# Mutating a Minibinder Against Thioredoxin

The target was thioredoxin from Desulfohalobiaceae.

Target sequence: MRTGEHGAEIKDLIASGVTLLDFSASWCGPCKAVEPVIEQLSQSYAGKAVIKKIDIDQHRDLAVQMGIQSVPTLIVFKDGQEKKRLIGAQSKDALQKALDAALS

Starting binder sequence: NDEADLNMTEEEFDRLLDSMMERLGRRIDERLPPEKEEAARFKSRLFIYAVETRRLARSARLRERLARENGKPELAELMRETMAEVLAEQ

Backbone model:
């Protein structure tokens, strides 16, 4: 019955506006380095973009659907369209540039 | 042992796979610092193999039984052996 409910929620989330999805996992050491950057960006982009961490252990089907081959992987969407895919841990500057490009 | 394979439920298979992935993850941790991108890449490959293995097992349970009865190797076993060999070469 509730199959795909989380996937449907995420697809609704990216359908409009700018969204950054941070695909991560608890067993991913480099993902920890991204966490404080994601927190800072969530605060500074509040009202401009949605930023959401996706635990691939809890969203296995979504991870496969999005073609996630490694974590961390960060994807910026605008109006449902993938605009940028960043593989591996990323600096705040790299993520800001990707978000700002999608917002312009 | 064919009899052991035929008696394994999907839940038992999932637990076995989880246990094997955990052990392989610990072996990666012993060889690579967990903060390294290389460690995350190897663990990510294990995660993907586990997801695909579960999908095949669930959607092909009858075909899996027939393949075992015809002496063909399990995909999951081949993937486990291949991953273990890759990790040993690091």

All structures here were modeled, and every binding outcome is a prediction drawn from them, not a measurement.

## p.Met8Val + p.Ala40Asn + p.Glu52Arg

This mutant was predicted to improve binding greatly over the starting design and became the baseline. On binder helix 2, Ala40 had rested against target Pro30. Asn40 kept that contact, reached target Cys28 and hydrogen-bonded to the backbone of target Val71, plausibly through its amide. Arg52 grazed target Val64, whereas Glu52 had made no lasting contact. Loop position 8 had none before or after.

Elsewhere, binder Asp14 and Asp18 gained salt bridges to target Arg60, and binder Arg54 no longer sat near that like charge. These gains apparently outweighed Asp18 approaching target Asp57 and binder Glu37 losing a hydrogen bond to the backbone of target Ala89. No single mutation could be credited.

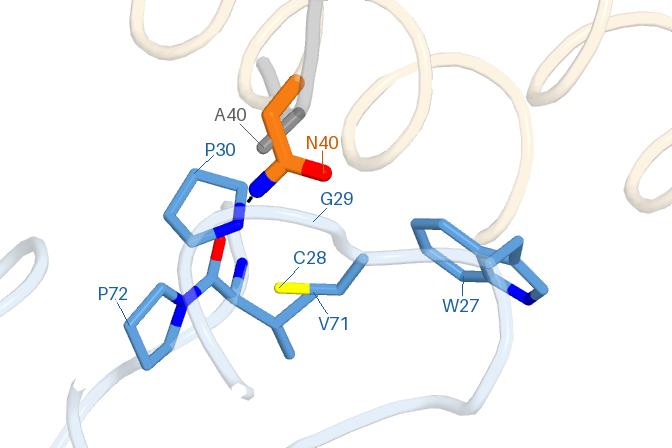
Binder p.Ala40Asn near target Cys28, Pro30 and Val71, with the old side chain gray, the new one orange and target residues blue. These views use one predicted model apiece and draw its polar contacts as dashes; the description keeps to bonds found in a majority of the models.

## p.Asp29Glu + p.Arg41Leu + p.Lys43Ala

Predicted binding improved again, and this mutant became the baseline. On helix 2, Ala43 gave up the hydrogen bond from Lys43 to the backbone of target Trp27 but still lay against that residue, suggesting that a methyl group sufficed. Leu41, like Arg41, only brushed target Ser70. On helix 1, Glu29 just reached target Gly29, where Asp29 had no stable contact.

Binder Leu17 also settled against target Arg60, and binder Ile48 against target Ile68 and Gln69. This added packing may explain the gain.

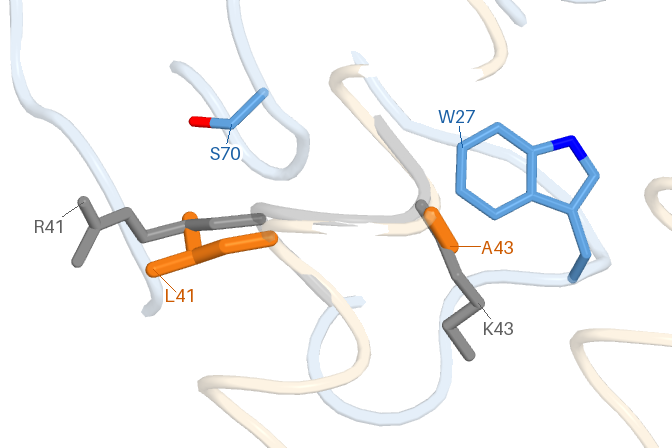
Binder p.Lys43Ala and p.Arg41Leu beside target Trp27 and Ser70.

## p.Phe13Tyr + p.Leu17His + p.Asp18Trp

These helix 1 mutations were predicted to impair binding severely, leaving no reliable bound arrangement and the baseline unchanged. Binder Phe13 had grazed target Arg60, Leu17 had leaned on it, and Asp18 had formed salt bridges with target Arg2 and Arg60. Tryptophan cannot supply that negative charge, and the more polar histidine may have replaced leucine poorly.

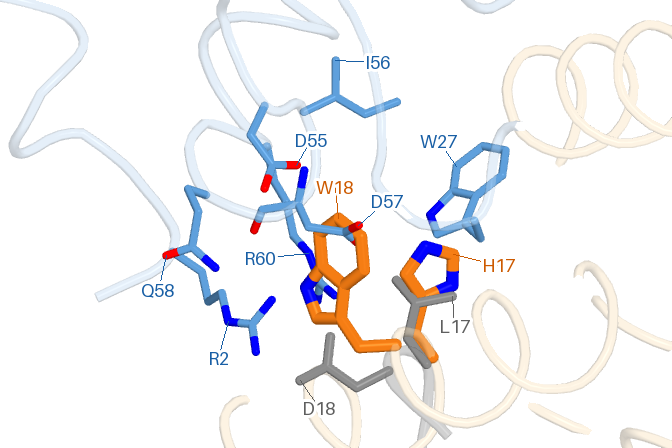
Binder p.Asp18Trp and p.Leu17His overlaid on the baseline pose, near target Arg2, Asp57 and Arg60.

## p.Leu17Lys + p.Ala43Gly + p.Phe47Tyr

A large loss of binding was predicted, with no trustworthy complex. Binder Phe47 had nestled among target Trp27, Ile56, Asp57 and Arg60, where an added hydroxyl might not fit. Lys17 would bring positive charge toward target Arg60, while Gly43 removed the methyl against target Trp27 and could loosen helix 2.

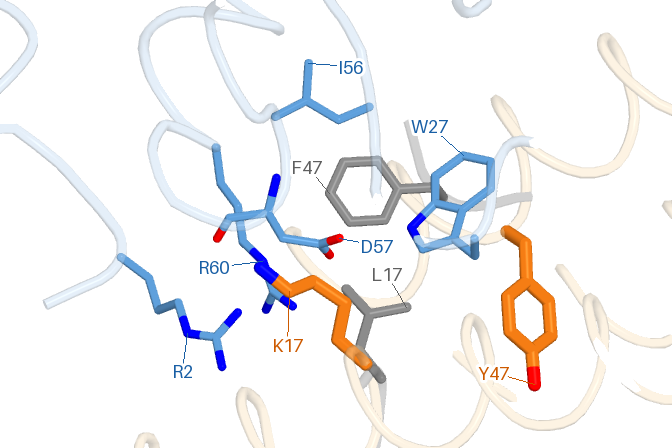
Binder p.Phe47Tyr and p.Leu17Lys overlaid on the baseline pose, near target Trp27, Ile56, Asp57 and Arg60.

## p.Met21Tyr + p.Glu29Gln + p.Asn40Leu

This combination was predicted to impair binding sharply, and its placement was uncertain. On helix 1, flexible Met21 had lain against target Trp27, a fit that a rigid ring might not reproduce. Leu40 lacked an amide to bond with the backbone of target Val71. Gln29 neutralized a residue that had scarcely met the target.

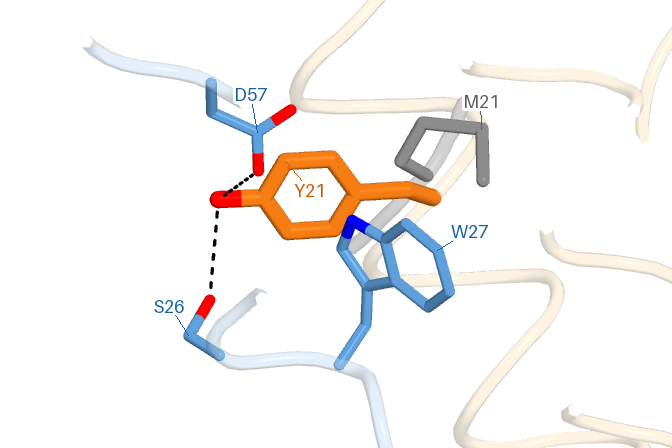
Binder p.Met21Tyr near target Ser26, Trp27 and Asp57.

## p.Asp14Ser + p.Leu17Ala + p.Arg45Phe

Modeled binding fell far below the baseline, and no convincing pose emerged. Ser14 removed a charge paired with target Arg60, and Ala17 shortened a side chain resting on it. On helix 2, Arg45 had lain along target Gln69 and hydrogen-bonded to its backbone, which a phenyl ring cannot do. Both helices therefore probably lost support.

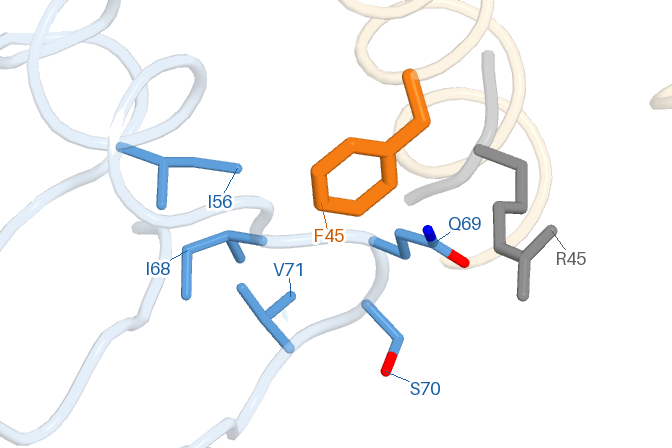
Binder p.Arg45Phe near target Ile68, Gln69 and Ser70.

## p.Glu37Asp + p.Ser44Val + p.Arg52Lys

The prediction was much weaker binding, without a dependable pose. Binder Ser44 had sat against target Ser70 and hydrogen-bonded to the backbone of target Val71; valine is bulkier and has no hydroxyl. Asp37 and Lys52 preserved charge but shortened side chains that touched target Pro30 and Val64 in the baseline, possibly costing packing.

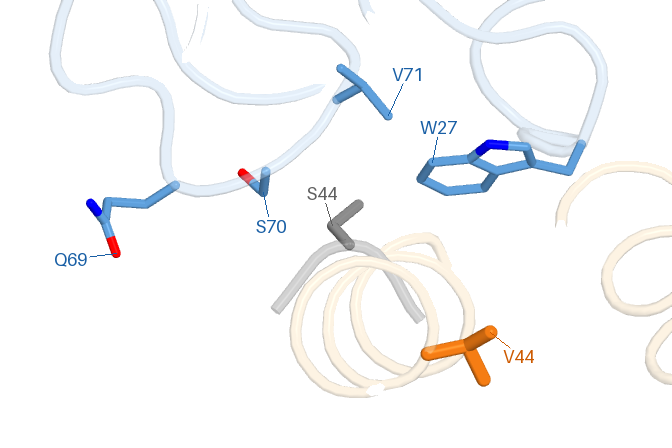
Binder p.Ser44Val overlaid on the baseline pose, near target Ser70 and Val71.

## p.Glu29Gln + p.Ile48Phe + p.Val51Met

This mutant was predicted to impair binding heavily and could not be placed reliably. On helix 2, Ile48 had fitted against target Ile68 and Gln69, and Val51 against target Arg60 and Val64. Both replacements were hydrophobic but larger, so crowding seemed a likelier cause than the lost charge at peripheral position 29.

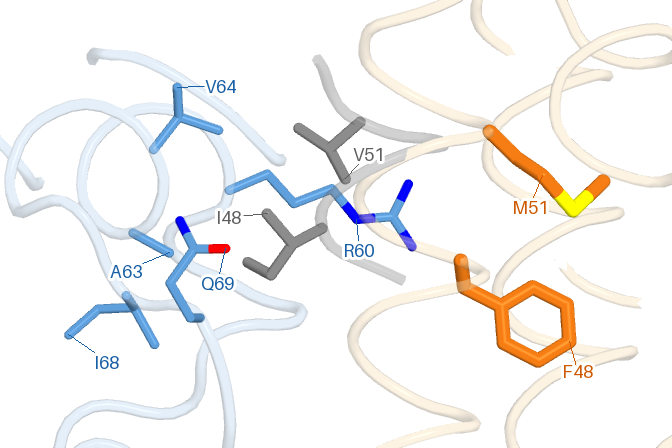
Binder p.Ile48Phe and p.Val51Met overlaid on the baseline pose, near target Arg60, Val64, Ile68 and Gln69.

## p.Ser44Arg + p.Ile48His + p.Val51Tyr

Predicted binding dropped steeply, with no credible complex. These positions followed one face of binder helix 2, meeting target Val71, Ile68 and Val64, respectively. A long cation and polar rings in place of compact side chains may have kept the helix from seating.

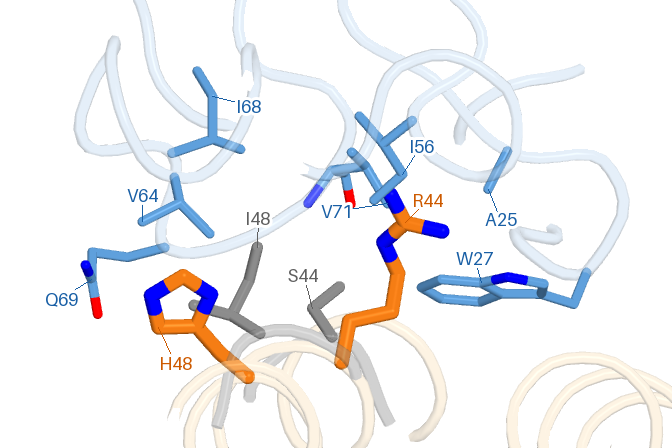
Binder p.Ser44Arg and p.Ile48His overlaid on the baseline pose, near target Trp27, Ile68, Gln69 and Val71.

## p.Asp14Ser + p.Leu17Ile + p.Ile48Leu

Here too, the mutations were predicted to impair binding greatly. The binder shifted, and none of the mutated positions held a lasting contact. Positions 14 and 17 left target Arg60, position 48 left target Ile68 and Gln69, and binder Arg52 lost target Val64. Leucine and isoleucine differ only in branching, so shape may have mattered, although the lost Asp14 charge could also explain the result.

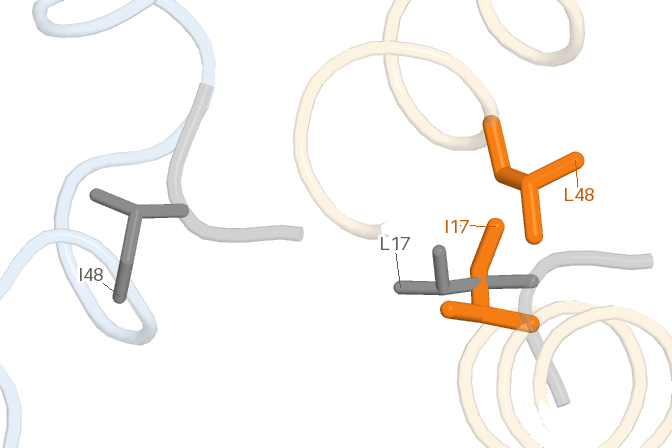
Binder p.Ile48Leu and p.Leu17Ile with the baseline binder overlaid on the mutant's pose, and no target residue near enough to draw.

## p.Glu29Tyr + p.Glu37Gly + p.Ala43Val

The models predicted a major loss of binding and gave no secure pose. Gly37 removed the binder side chain that met target Pro30. Val43 added branching against target Trp27, and both residues suit a helix less well than their predecessors. The faint contact of binder Glu29 with target Gly29 offered little explanation.

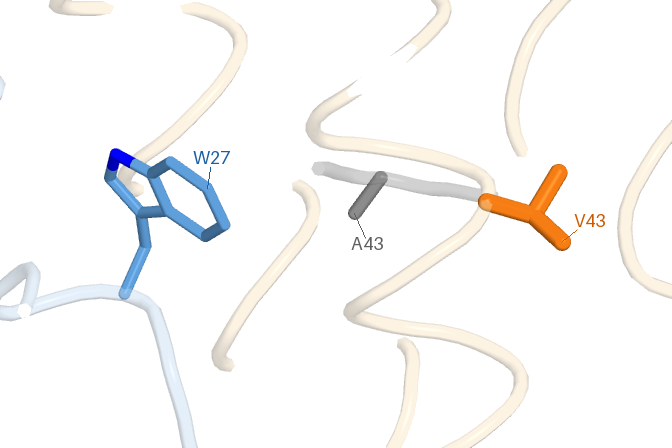
Binder p.Ala43Val overlaid on the baseline pose, beside target Trp27.

## p.Ser44Ala + p.Arg45Leu + p.Ile48Val

Binding was expected to be far weaker, and the pose was unresolved. Ala44 and Leu45 removed polar groups where the binder had hydrogen-bonded to the backbone of target Val71 and Gln69. Val48 offered less surface to target Ile68. Since nothing grew larger, lost interactions seemed more likely than crowding.

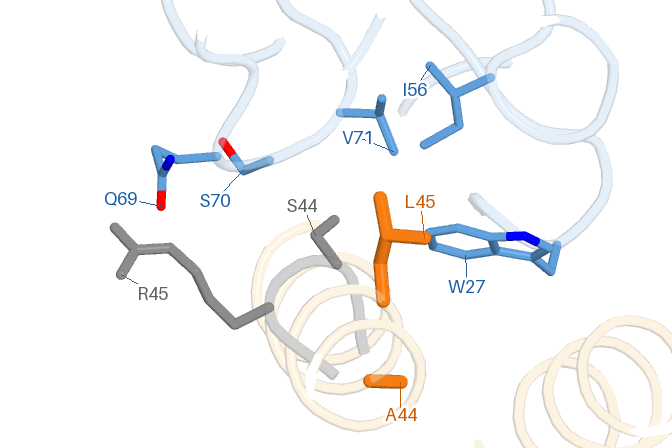
Binder p.Ser44Ala and p.Arg45Leu overlaid on the baseline pose, near target Gln69, Ser70 and Val71.

## p.Leu17Tyr + p.Glu29Gln + p.Leu41Ile

This set was predicted to impair binding drastically, yielding no reliable pose. Binder Glu29 and Leu41 had only skimmed target Gly29 and Ser70. Suspicion therefore fell on Tyr17, whose ring might not match the fit of leucine against target Arg60, though it was not tested alone.

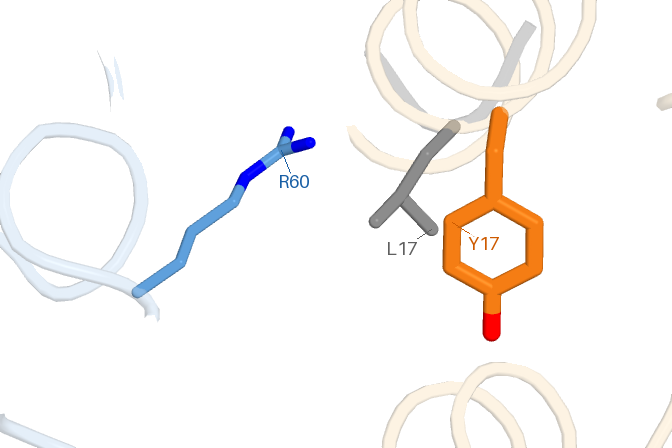
Binder p.Leu17Tyr overlaid on the baseline pose, beside target Arg60.

## p.Pro33Gly + p.Glu37His + p.Ile48Phe

A steep decline in binding was predicted, with the binder's position uncertain. Phe48 again put a ring where isoleucine had fitted target Ile68 and Gln69, and His37 changed the shape and charge facing target Pro30. Binder Pro33 had no persistent target contact, but glycine could have loosened its loop.

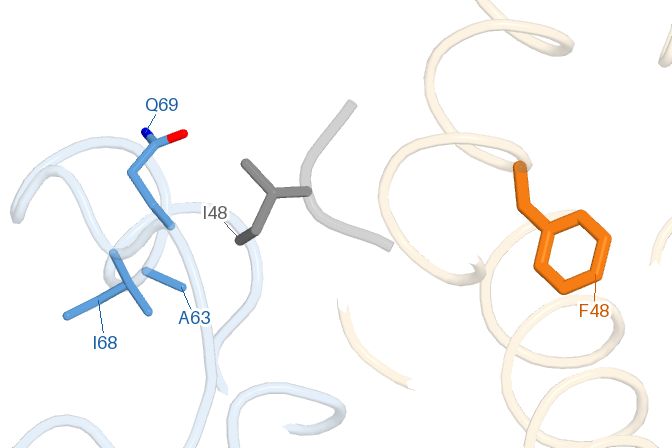
Binder p.Ile48Phe overlaid on the baseline pose, near target Ala63, Ile68 and Gln69.

## p.Phe13Leu + p.Met21Phe + p.Arg52Lys

Though chemically conservative, these mutations were predicted to impair binding severely and gave no convincing complex. Phe21, like tyrosine earlier, may have been too rigid beside target Trp27. Leu13 and Lys52 altered contacts with target Arg60 and Val64, but the old contacts did not single out a cause.

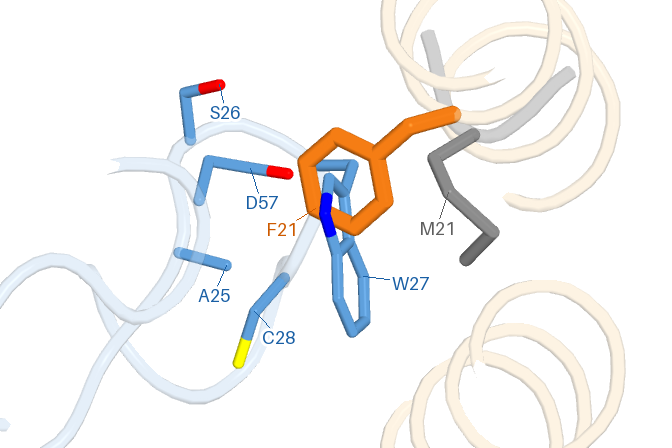
Binder p.Met21Phe overlaid on the baseline pose, near target Ser26, Trp27 and Asp57.

## p.Asp18Trp + p.Leu41Ile + p.Ser44Asp

Computed binding was much poorer, and no dependable pose appeared. Trp18 again removed the charge paired with target Arg2 and Arg60. Asp44 put a carboxylate by the backbone of target Val71, where it could be costly to bury and could not donate a hydrogen bond as serine can. Ile41 changed only a marginal contact with target Ser70.

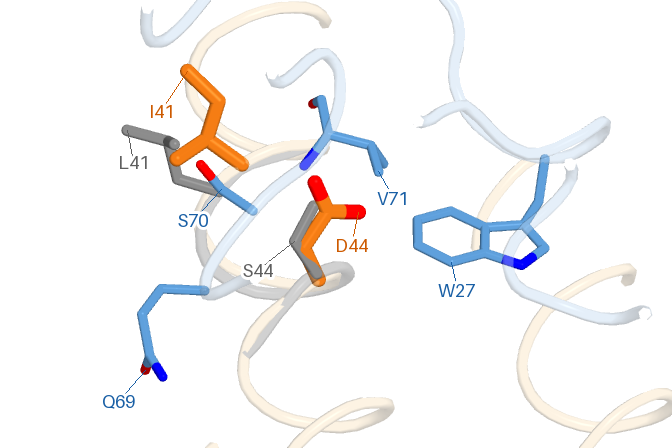
Binder p.Ser44Asp and p.Leu41Ile overlaid on the baseline pose, near target Gln69, Ser70 and Val71.

## p.Asp18Glu + p.Glu37Leu + p.Ser44His

The mutant was predicted to impair binding greatly and lacked a trustworthy pose. Glu18 retained the charge facing target Arg2 and Arg60, with longer reach, and Leu37 could in principle still meet target Pro30. His44 was the likelier problem, consistent with a need for a small hydroxyl-bearing residue beside target Val71.

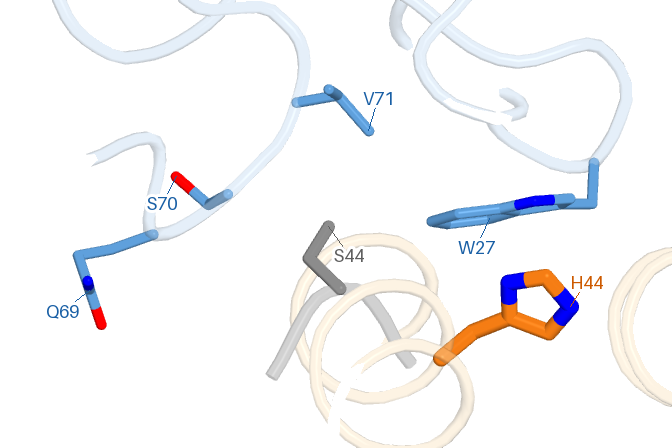
Binder p.Ser44His overlaid on the baseline pose, near target Trp27, Ser70 and Val71.

## p.Met21Asn + p.Val51Tyr + p.Arg54Leu

Predicted binding suffered badly, with no credible placement. Asn21 offered target Trp27 a shorter, polar partner, while Tyr51 may have crowded target Arg60 and Val64. Binder Arg54, in a loop, had no stable target contact to lose.

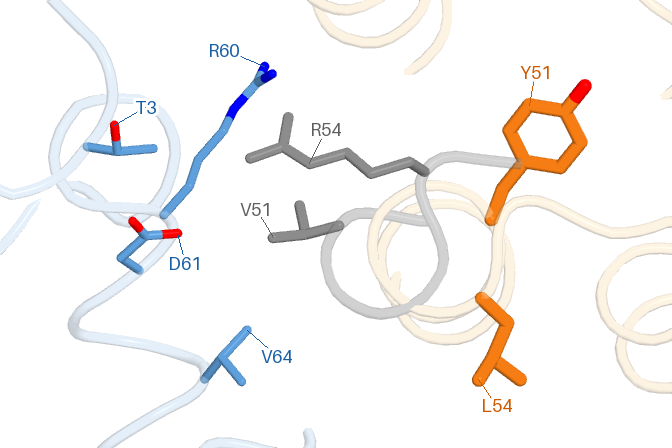
Binder p.Val51Tyr and p.Arg54Leu overlaid on the baseline pose, near target Arg60, Asp61 and Val64.

## The final design and what the target favored

The best design was the second mutant, carrying p.Met8Val + p.Asp29Glu + p.Ala40Asn + p.Arg41Leu + p.Lys43Ala + p.Glu52Arg. Its interface was modeled with confidence, and it was predicted to bind far better than the starting design.

Final binder sequence: NDEADLNVTEEEFDRLLDSMMERLGRRIEERLPPEKEEANLFASRLFIYAVRTRRLARSARLRERLARENGKPELAELMRETMAEVLAEQ

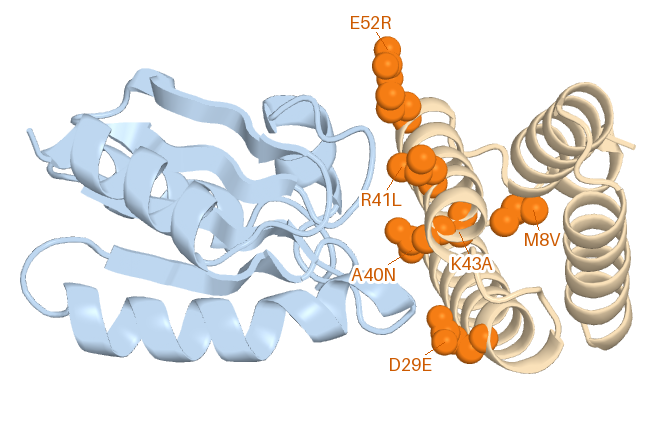
The final complex, with the target pale blue, the binder pale orange and side chains that differ from the start as orange spheres.

Because mutations always came in groups, each position's preference remained an inference. On binder helix 2, the predictions favored hydrogen bonds to the target's loop backbone: Asn40 and small Ser44 to target Val71, and Arg45 to target Gln69. They also favored closely fitted nonpolar side chains, with Ala43 and Phe47 against target Trp27, Ile48 against target Ile68, and Val51 against target Val64. The long side chains of binder Glu37 and Arg52 met target Pro30 and Val64.

On helix 1, the predictions favored acidic Asp14 and Asp18 around target Arg60, with Asp18 also reaching target Arg2. Binder Leu17 supplied packing against target Arg60, and flexible Met21 against target Trp27.

The predictions argued against removing those charges or hydrogen-bonding groups, replacing binder Ser44, or adding rings at binder positions 17, 21, 48 and 51. Even conservative swaps appeared in mutants predicted to bind far worse, suggesting that this surface required the shape of a side chain as well as its chemistry.